Binding this protein means satisfying two kinds of chemistry at once. The target is beta-lactoglobulin-1 from the cat, a milk whey protein of the lipocalin family. The site centres on an exposed strand, H146 to D152, where greasy residues (V147, L149, F151) alternate with others such as R148 and F150. Around it lie acidic residues (D33, E35, D137, D152, E158), basic ones (R40, R161) and a greasy patch at I29 and L32. A binder has to cover the greasy parts without burying a charge against its own kind.

Target sequence: ATVPLTMDGLDLQKVAGMWHSMAMAASDISLLDSETAPLRVYVQELRPTPRDNLEIILRKWEDNRCVEKKVLAEKTECAAKFNINYLDENELIVLDTDYENYLFFCLENADAPDQNLVCQCLTRTLKADNEVMEKFDRALQTLPVHVRLFFDPTQVAEQCRI

The starting binder is a 66-residue miniprotein. Its strand 4, roughly residues 39 to 44, lines up beside the target's strand and shares backbone hydrogen bonds with it. A loop follows, then helix 1, which reaches over I29, D33 and E35.

Starting binder: MEYRVEKIEKGGKDVLAIEIYDDDDDEPVLKAEIRGKNDIYFFITTDDPDLIRALFKLVREYLEKQ

Computed backbone of the complex, before any changes:
């Protein structure tokens, strides 16, 4: 299996702030196939820490409501890679970002990387941008991604329910 | 729930489109494209989780028949 390419020169402080999960991709349809699927998580905010770790504020549909979760991604020797313990031990890999409009990342399971890869396209606004979505699709071309979901969240009251 | 299945041709390859419609609209409220066994796209424009879950189930059923 092909490992995700990482972004060179990531300036972590510049990813701070509000984000929206506008697209998701996965190595298998079962990873994303319902609103309760464990990796159907919606990023709300990224918070770099003083020690160069990354705090991630997520929303997930649980118990018939949208639950906020806070997860810590711990720095590694690679500035674009973080260790994160969410459900299992995973590696969070930042593929690319322009800081002001989009950020692409993947979560890869340490024990089963070929079968447990989920990637997301984050955007600063809820407005779909075809150029960003095409860029996301191109970033995934070398990865073992078999399914892609594209959302239009402007018509939903609770994004994480979808 | 009303859905339609259409085989369309893109770049010389058959793509299977599965579309879910609301009777009030001539455009689908959800769509999936099976562009290959490992190349599946979902376009999600509704907030109804039952319809979204149904679309995933339909796609899985079509893939199992291949």
């Amino acid at each position: 299996a092909t490992v995700p390419l990482t972004m060179d020169g990531l300036d972590l402080q510049k990813v701070a702030g509000m984000w929206h999960s506008m697209a998701m991709a996965a190595s298998d349809i079962s990873l994303l196939d319902s609103e309760t699927a464990p990796l159907r998580v919606y990023v709300q905010e990224l918070r770099p820490t003083p020690r160069d770790n990354l705090e991630i504020i997520l929303r997930k549909w649980e118990d018939n409501r949208c639950v906020e979760k806070k997860v810590l991604a711990e720095k590694t020797e690679c500035a674009a890679k973080f260790n994160i313990n969410y459900l299992d031990e995973n590696e969070l890999i930042v593929l690319d970002t322009d800081y002001e409009n989009y950020l692409f990342f993947c979560l890869e399971n340490a024990d089963a990387p070929d079968q447990n890869l989920v990637c997301q396209c984050l955007t600063r606004t809820l407005k779909a941008d075809n150029e960003v979505m095409e860029k996301f699709d191109r970033a995934l071309q070398t990865l073992p991604v078999h399914v892609r979901l594209f959302f239009d969240p402007t018509q939903v009251a609770e994004q994480c329910r979808i | 729930m009303e859905y339609r299945v259409e085989k369309i041709e893109k770049g010389g390859k058959d793509v299977l489109a599965i579309e879910i419609y609301d009777d009030d609209d001539d455009e689908p409220v959800l769509k999936a494209e099976i562009r290959g066994k490992n190349d599946i796209y979902f376009f999600i424009t509704t907030d109804d989780p039952d319809l979204i879950r149904a679309l995933f189930k339909l796609v899985r059923e079509y893939l199992e028949k291949q």

Every structure and every binding effect described here is a computational prediction; none has been measured in a laboratory. Each mutant below is compared with the reference, meaning the best design so far, and its mutations are always made together.

Is it true that I44V (strand 4), T46S (the loop after it) and P49A (the start of helix 1) would leave binding to the target unaffected?

Yes, predicted binding is essentially unchanged, so the starting design remains the reference. I44 touches the target's L149 and F151; V44 keeps F151 and both backbone hydrogen bonds, to F150 and D152, but loses L149. Residue 46 makes only slight contact with V156 and I162 either way, and A49 has a weaker hold on R161 than P49 had. Valine is still greasy, which probably helps it stand in for isoleucine here.

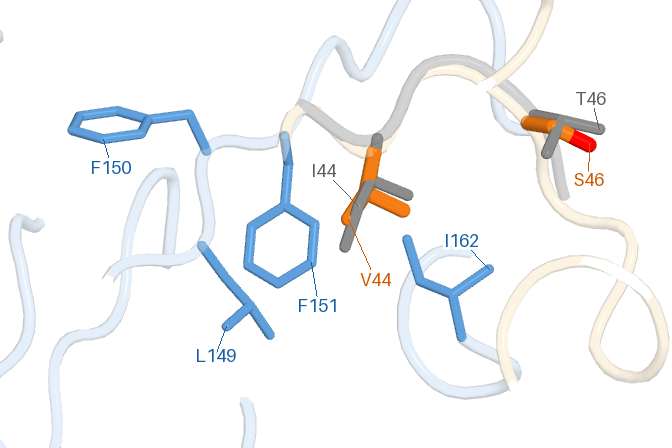
Close-up of I44V and T46S beside the target's L149, F150, F151 and I162, with old side chains gray, new ones orange and target residues blue. Here and below, any dashes link polar atoms that lie close in one sampled model; some don't hold up in repeat predictions, and the text doesn't count them.

True or false: I40V, F42I and F43W, all in strand 4, would cost the binder some of its binding to the target.

False; the mutant is predicted to gain binding, and all three mutations carry forward into the new reference. V40 keeps I40's backbone hydrogen bonds to the target's H146 and R148 and its contact with V147. F42 touches I29, V147 and L149, whereas I42 keeps only L149. W43 still rests on F150, as F43 did. The contact list gets shorter, so it doesn't explain the gain; tryptophan's larger aromatic surface against F150 may contribute.

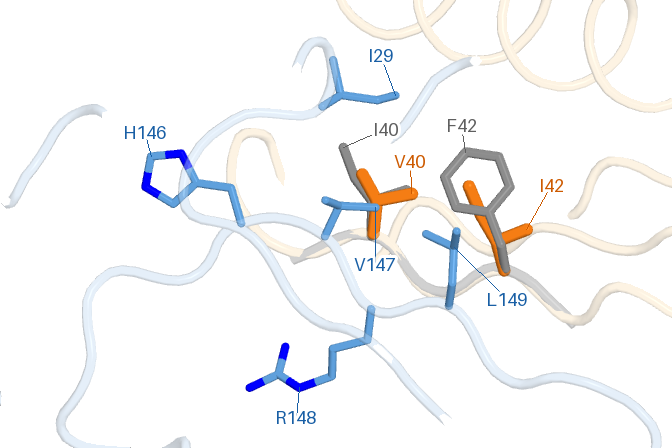
Close-up of I40V and F42I beside the target's I29, H146, V147, R148 and L149.

If we introduced Y41I and I42T in strand 4 and R60M in helix 1, should we expect the binder to improve?

No, expect a steep decline, and the reference stays put. In the reference, Y41 hydrogen-bonds to the target's D137 and also touches R148 and F150, I42 covers L149, and R60 forms a salt bridge with D33 while resting on I29. The mutant has no trustworthy predicted pose, so its new contacts can't be read. One plausible factor is that methionine has no charge to offer D33, but the three changes can't be separated.

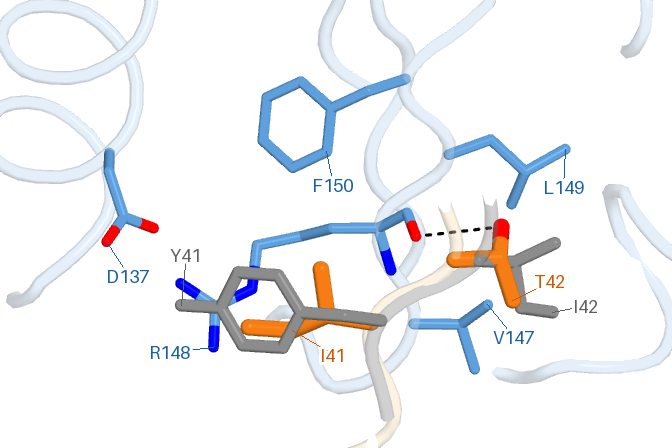
Close-up of Y41I and I42T beside the target's D137, V147, R148, L149 and F150.

Should Y41V and I44Y in strand 4, with T45D in the loop just after, be avoided?

Yes, predicted binding drops, and the reference is kept. V41 holds on to F150 but loses the hydrogen bond to the target's D137 and the contact with R148. Y44 does well on paper, keeping I44's contacts and adding a hydrogen bond to R40. D45, though, places a negative charge near the target's D152, where T45 made a neutral contact. That repulsion is a likely part of the cost, as is the lost tyrosine.

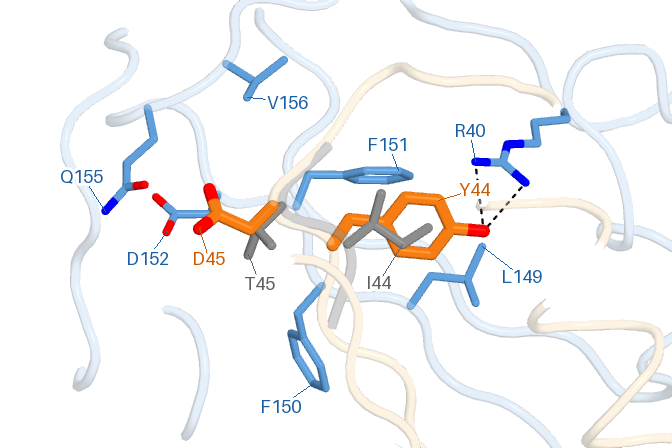
Close-up of I44Y and T45D beside the target's R40, L149, F150, F151, D152, Q155 and V156.

Is it true that N38L (the loop before strand 4), I42W (strand 4) and F56H (helix 1) would leave binding to the target unaffected?

No, predicted binding falls sharply, so nothing is carried forward. In the reference, N38 hydrogen-bonds to the target's H146, I42 covers L149, and F56 fills the space around I29, D33 and L149. The mutant's pose can't be trusted, so how the new side chains sit is unknown. Histidine is more polar than phenylalanine, which probably suits the greasy I29 and L149 less well, though no single mutation can be blamed.

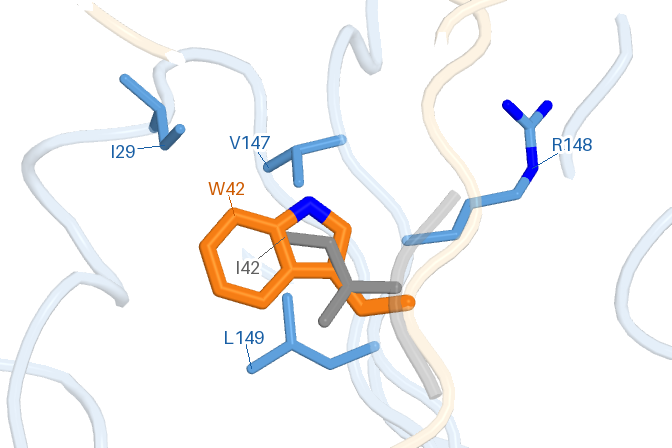
Close-up of I42W, laid onto the earlier design's pose, beside the target's I29, V147, R148 and L149.

True or false: I42L and I44V in strand 4, plus D47N in the loop, would cost the binder some of its binding to the target.

False; binding is predicted to be retained, at about the same level, and the reference doesn't change. L42 repeats I42's contact with the target's L149 and its backbone hydrogen bonds to R148 and F150. V44 likewise keeps L149, F151 and its backbone bonds. Residue 47 only grazes I162, with or without its charge. These are swaps of one greasy side chain for another, which may be why so little moves.

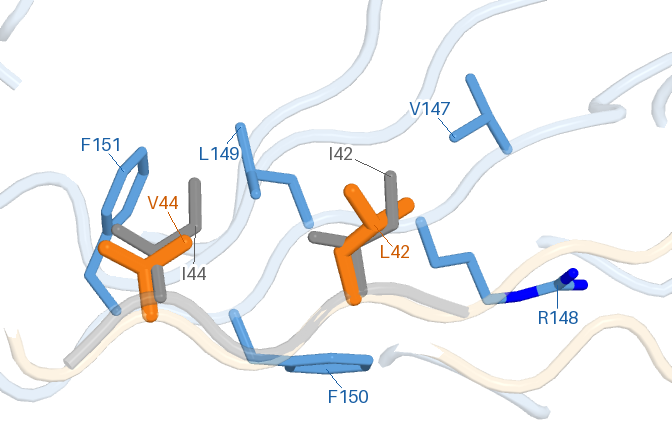
Close-up of I42L and I44V beside the target's V147, R148, L149, F150 and F151.

If we introduced N38E in the loop before strand 4, I42V within the strand and R60E in helix 1, should we expect the binder to improve?

No, expect a decline; the reference holds. E38 still touches the target's H146 but loses N38's hydrogen bond, while V42 keeps all of I42's contacts. At position 60, a salt bridge with D33 becomes two negative charges side by side, a likely source of the loss. There are changes nearby too: the binder's D39 gives up its salt bridge with R148 for a hydrogen bond to H146, and Y41 lets go of D137.

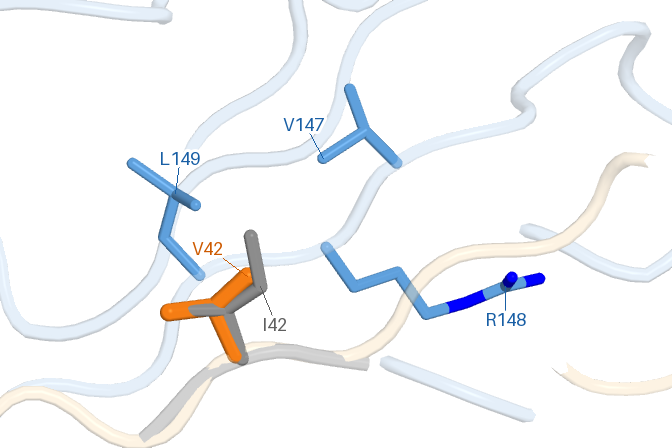
Close-up of I42V beside the target's V147, R148 and L149.

Should N38H (loop), D39P (the start of strand 4) and F56V (helix 1) be avoided?

Yes, predicted binding drops a long way, and the reference survives again. The reference has N38 bonded to the target's H146, D39 in a salt bridge with R148, and F56 against I29, D33 and L149. No dependable pose comes back for the mutant, so its contacts are unknown. Proline can't supply the negative charge that D39 offers R148, which is one plausible reason among three entangled changes.

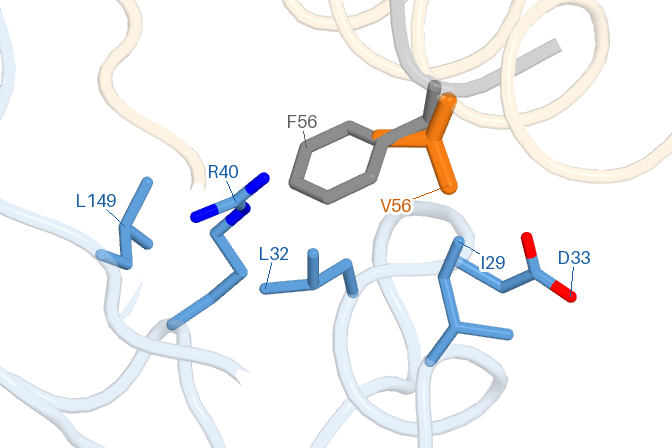
Close-up of F56V beside the target's I29, L32, D33, R40 and L149.

Is it true that I20V (strand 2, away from the target), P49N and D50E (both at the start of helix 1) would leave binding to the target unaffected?

No, binding is predicted to rise, and all three mutations join the reference. P49 rests on the target's I162; N49 turns up against E35 instead. Neither residue 20 nor residue 50 has a steady contact with the target before or after. Nearby, the binder's R53 picks up a contact with S34. A polar, uncharged asparagine is a reasonable neighbour for E35, but the contacts don't show how much each mutation contributes.

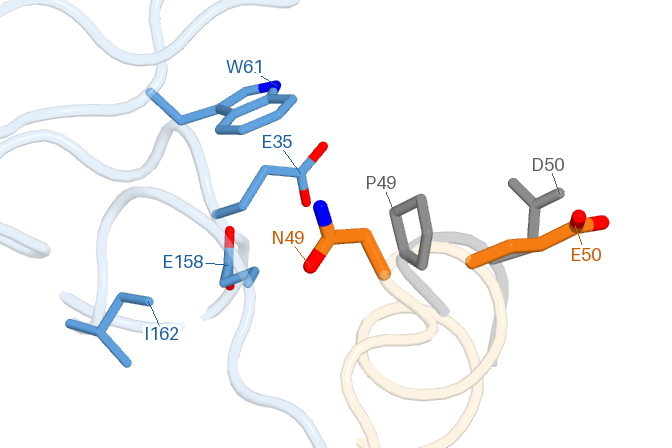
Close-up of P49N and D50E beside the target's E35, W61, E158 and I162.

True or false: V40M and I42L in strand 4, with N49D at the start of helix 1, would cost the binder some of its binding to the target.

True, and the predicted loss is large, so the reference keeps V40, I42 and N49. M40 and L42 preserve the listed contacts of the residues they replace, with V147 and L149 and along the backbone. D49 still touches the target's E35, but now as one negative charge beside another, which probably hurts. The binder's D47 even gains a hydrogen bond to the backbone of A157. Nothing in these contacts fully accounts for so big a fall.

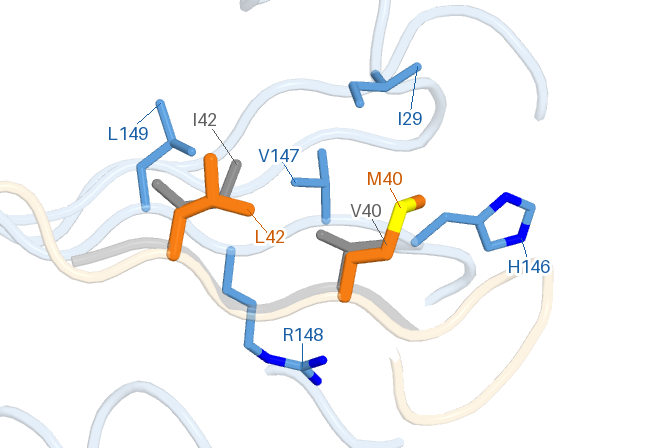
Close-up of V40M and I42L beside the target's I29, H146, V147, R148 and L149.

If we introduced I44T in strand 4, with F56I and R60K in helix 1, should we expect the binder to improve?

No, expect a decline, with the reference unchanged. T44 keeps I44's contact with the target's F151 and its backbone hydrogen bonds. K60 keeps both the salt bridge with D33 and the contact with I29. I56 still touches I29 and D33 but no longer reaches L149, as F56 does. Less greasy cover over L149 may be part of the cost, even though a few new contacts appear elsewhere, including one between the binder's V59 and I29.

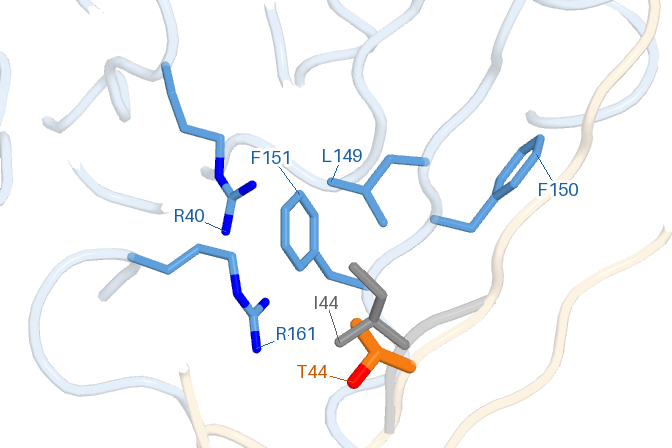
Close-up of I44T beside the target's R40, L149, F150, F151 and R161.

Should N38Q (loop), Y41L (strand 4) and R53E (helix 1) be avoided?

Yes, binding is predicted to drop, and the reference remains. Q38 touches the target's H146 much as N38 does. L41 keeps R148 and F150 but loses D137, because leucine has no group to hydrogen-bond with. R53 forms a salt bridge with the target's E35; E53 can't, and is left touching only S34. Losing that charge pairing is a likely contributor, alongside the change at 41.

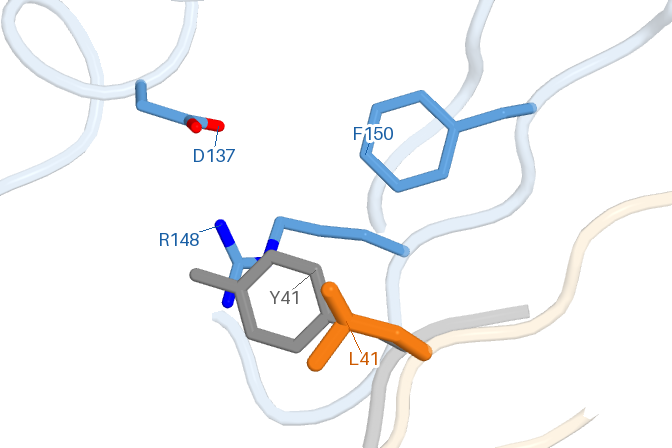
Close-up of Y41L beside the target's D137, R148 and F150.

Is it true that T45A and D47S in the loop, with I52Q in helix 1, would leave binding to the target unaffected?

Yes, essentially unaffected by prediction, so the reference stands. A45 keeps T45's contact with the target's D152 and adds Q155. D47 rests on E158, while S47 brushes only V156 and Q159. I52 hardly meets R40, whereas Q52 forms a hydrogen bond to it. Small or uncharged side chains seem acceptable along this edge, perhaps because the original ones make so little of it.

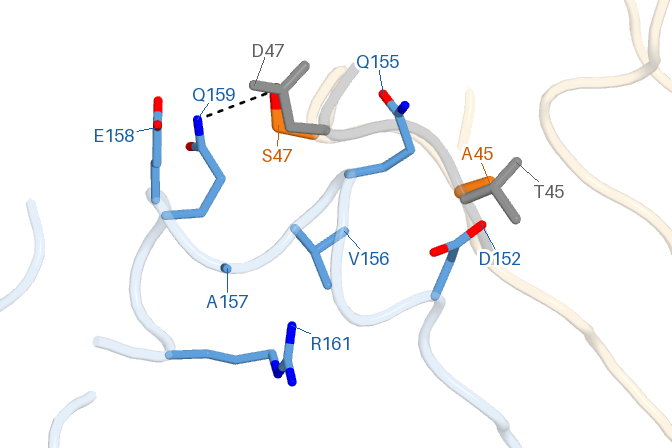
Close-up of T45A and D47S beside the target's D152, Q155, V156, A157, E158, Q159 and R161.

True or false: W43L (strand 4), T46W (loop) and R60N (helix 1) would cost the binder some of its binding to the target.

True, binding is predicted to be lost, and the reference is retained. L43 still touches the target's F150, though without an aromatic ring. W46 rests on Q155, but the backbone hydrogen bond from residue 46 to R161 disappears. N60 hydrogen-bonds to D33 in place of R60's salt bridge, and no longer touches I29. The binder's D47 gains a salt bridge with R161, while Y41 loses D137 and R148. Trading a full charge for a neutral amide beside D33 may be one cause.

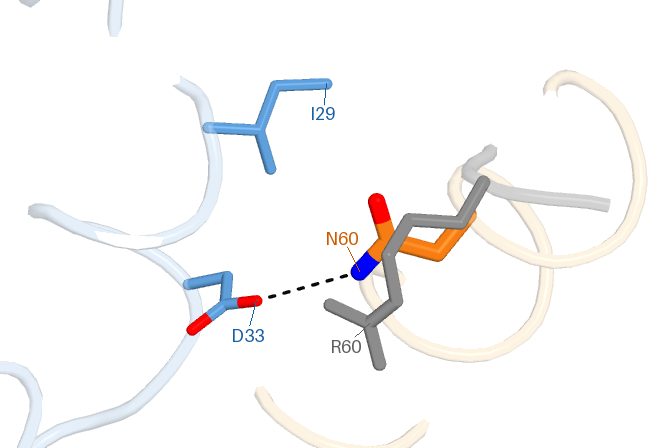
Close-up of R60N beside the target's I29 and D33.

If we introduced W43V in strand 4, with R53N and F56W in helix 1, should we expect the binder to improve?

No, expect a severe decline; the reference is untouched. W56 actually gains ground, touching the target's L32 and V147 as well as I29, D33 and L149. V43 still meets F150. N53, however, has no steady contact at all, where R53 had S34 and a salt bridge with E35. That missing charge pair is a plausible reason, and the extra contacts of W56 evidently don't rescue the prediction.

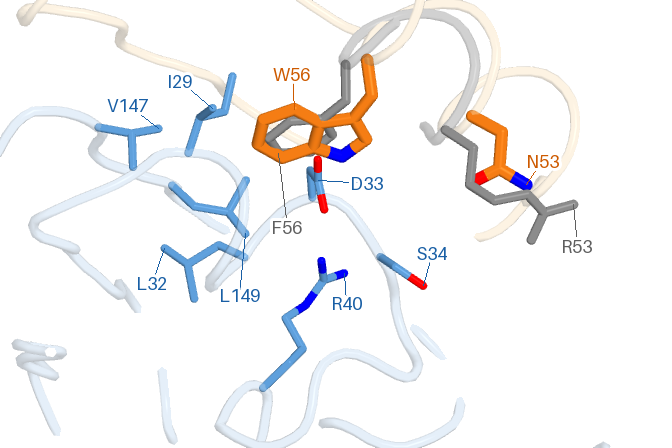
Close-up of R53N and F56W beside the target's I29, L32, D33, S34, R40, V147 and L149.

Should V40T and I44M in strand 4, with R53Q in helix 1, be avoided?

Yes, predicted binding falls heavily, and the reference stays as it is. T40 keeps V40's contacts, and M44 adds the target's L149 to I44's contact with F151. Q53 only skims D33 and S34, and its neutral side chain can't replace R53's salt bridge with E35. That loss probably matters, but a drop this large isn't explained by the contacts alone.

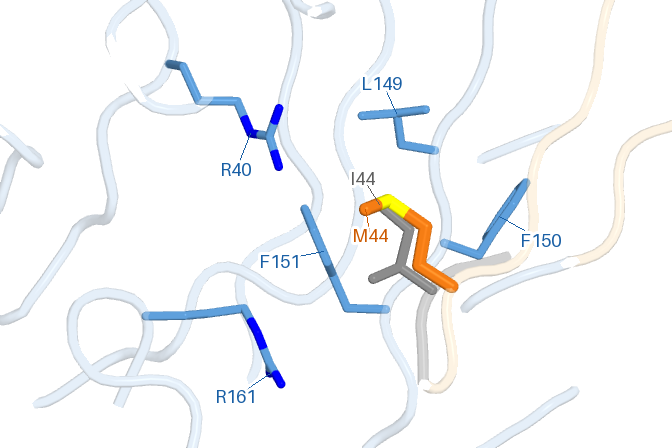
Close-up of I44M beside the target's R40, L149, F150, F151 and R161.

Is it true that Y41R (strand 4), D47S (loop) and R60K (helix 1) would leave binding to the target unaffected?

Yes, predicted binding is about the same, so the reference isn't replaced. R41 loses D137 and sits near the target's R148, like charge by like charge, yet still touches R148 and F150. S47 makes only light contact around E158. K60 keeps the salt bridge with D33 and the contact with I29, as expected from a side chain with the same charge. Why R41 costs so little isn't clear from the contacts.

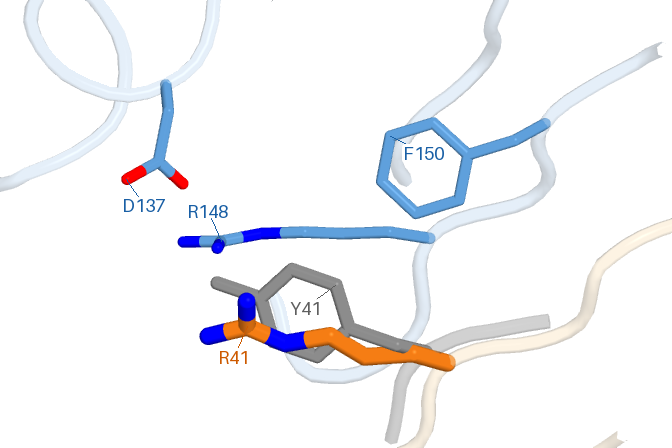
Close-up of Y41R beside the target's D137, R148 and F150.

The overall best is therefore the mutant that added I20V, P49N and D50E to I40V, F42I and F43W. It is predicted to bind better than the starting design, with a confident modelled interface.

Final binder: MEYRVEKIEKGGKDVLAIEVYDDDDDEPVLKAEIRGKNDVYIWITTDDNELIRALFKLVREYLEKQ

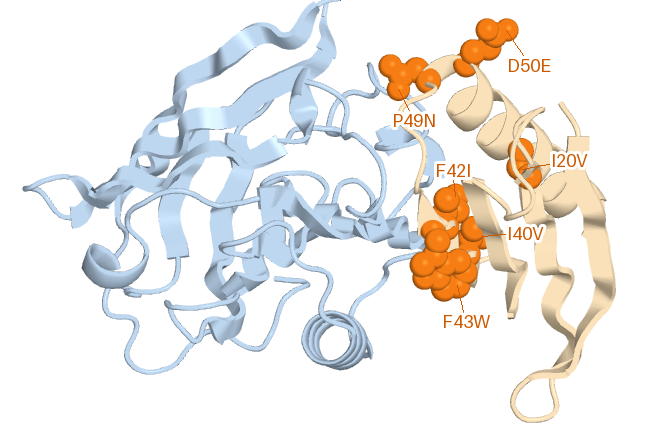
The whole final complex, with the target pale blue, the binder pale orange and the side chains that differ from the start shown as orange spheres.

What does this target want from a binder? The predictions favor a strand that pairs with H146 to D152 and carries greasy side chains at 40, 42 and 44. Isoleucine or leucine can serve at 42, and valine can serve at 44. Matching contacts are no guarantee, though: methionine and threonine at 40 keep theirs, yet appear only in mutants that fare far worse. At 43, tryptophan against F150 is the favored choice, while leucine and valine appear only in losing mixes.

The helix needs positive charge at 53 and 60, facing E35 and D33. Every replacement tried for R53 was neutral or negative, and each came with a loss. At 60, lysine is tolerated in one mutant, while methionine, glutamate and asparagine all sit in losing ones. F56 is best left as phenylalanine, since histidine, valine, isoleucine and tryptophan all turn up in declines. N49 suits the spot near E35, where aspartate looks risky.

Other positions call for more caution. Y41 makes good contacts, and its greasy replacements all accompany losses, but arginine is tolerated there. N38 and D39 are safest unchanged, on thin evidence. The loop at 45 and 47 accepts small side chains, though a negative charge at 45, near D152, is best avoided. Since the mutations came in threes, these are leanings to test, not settled rules.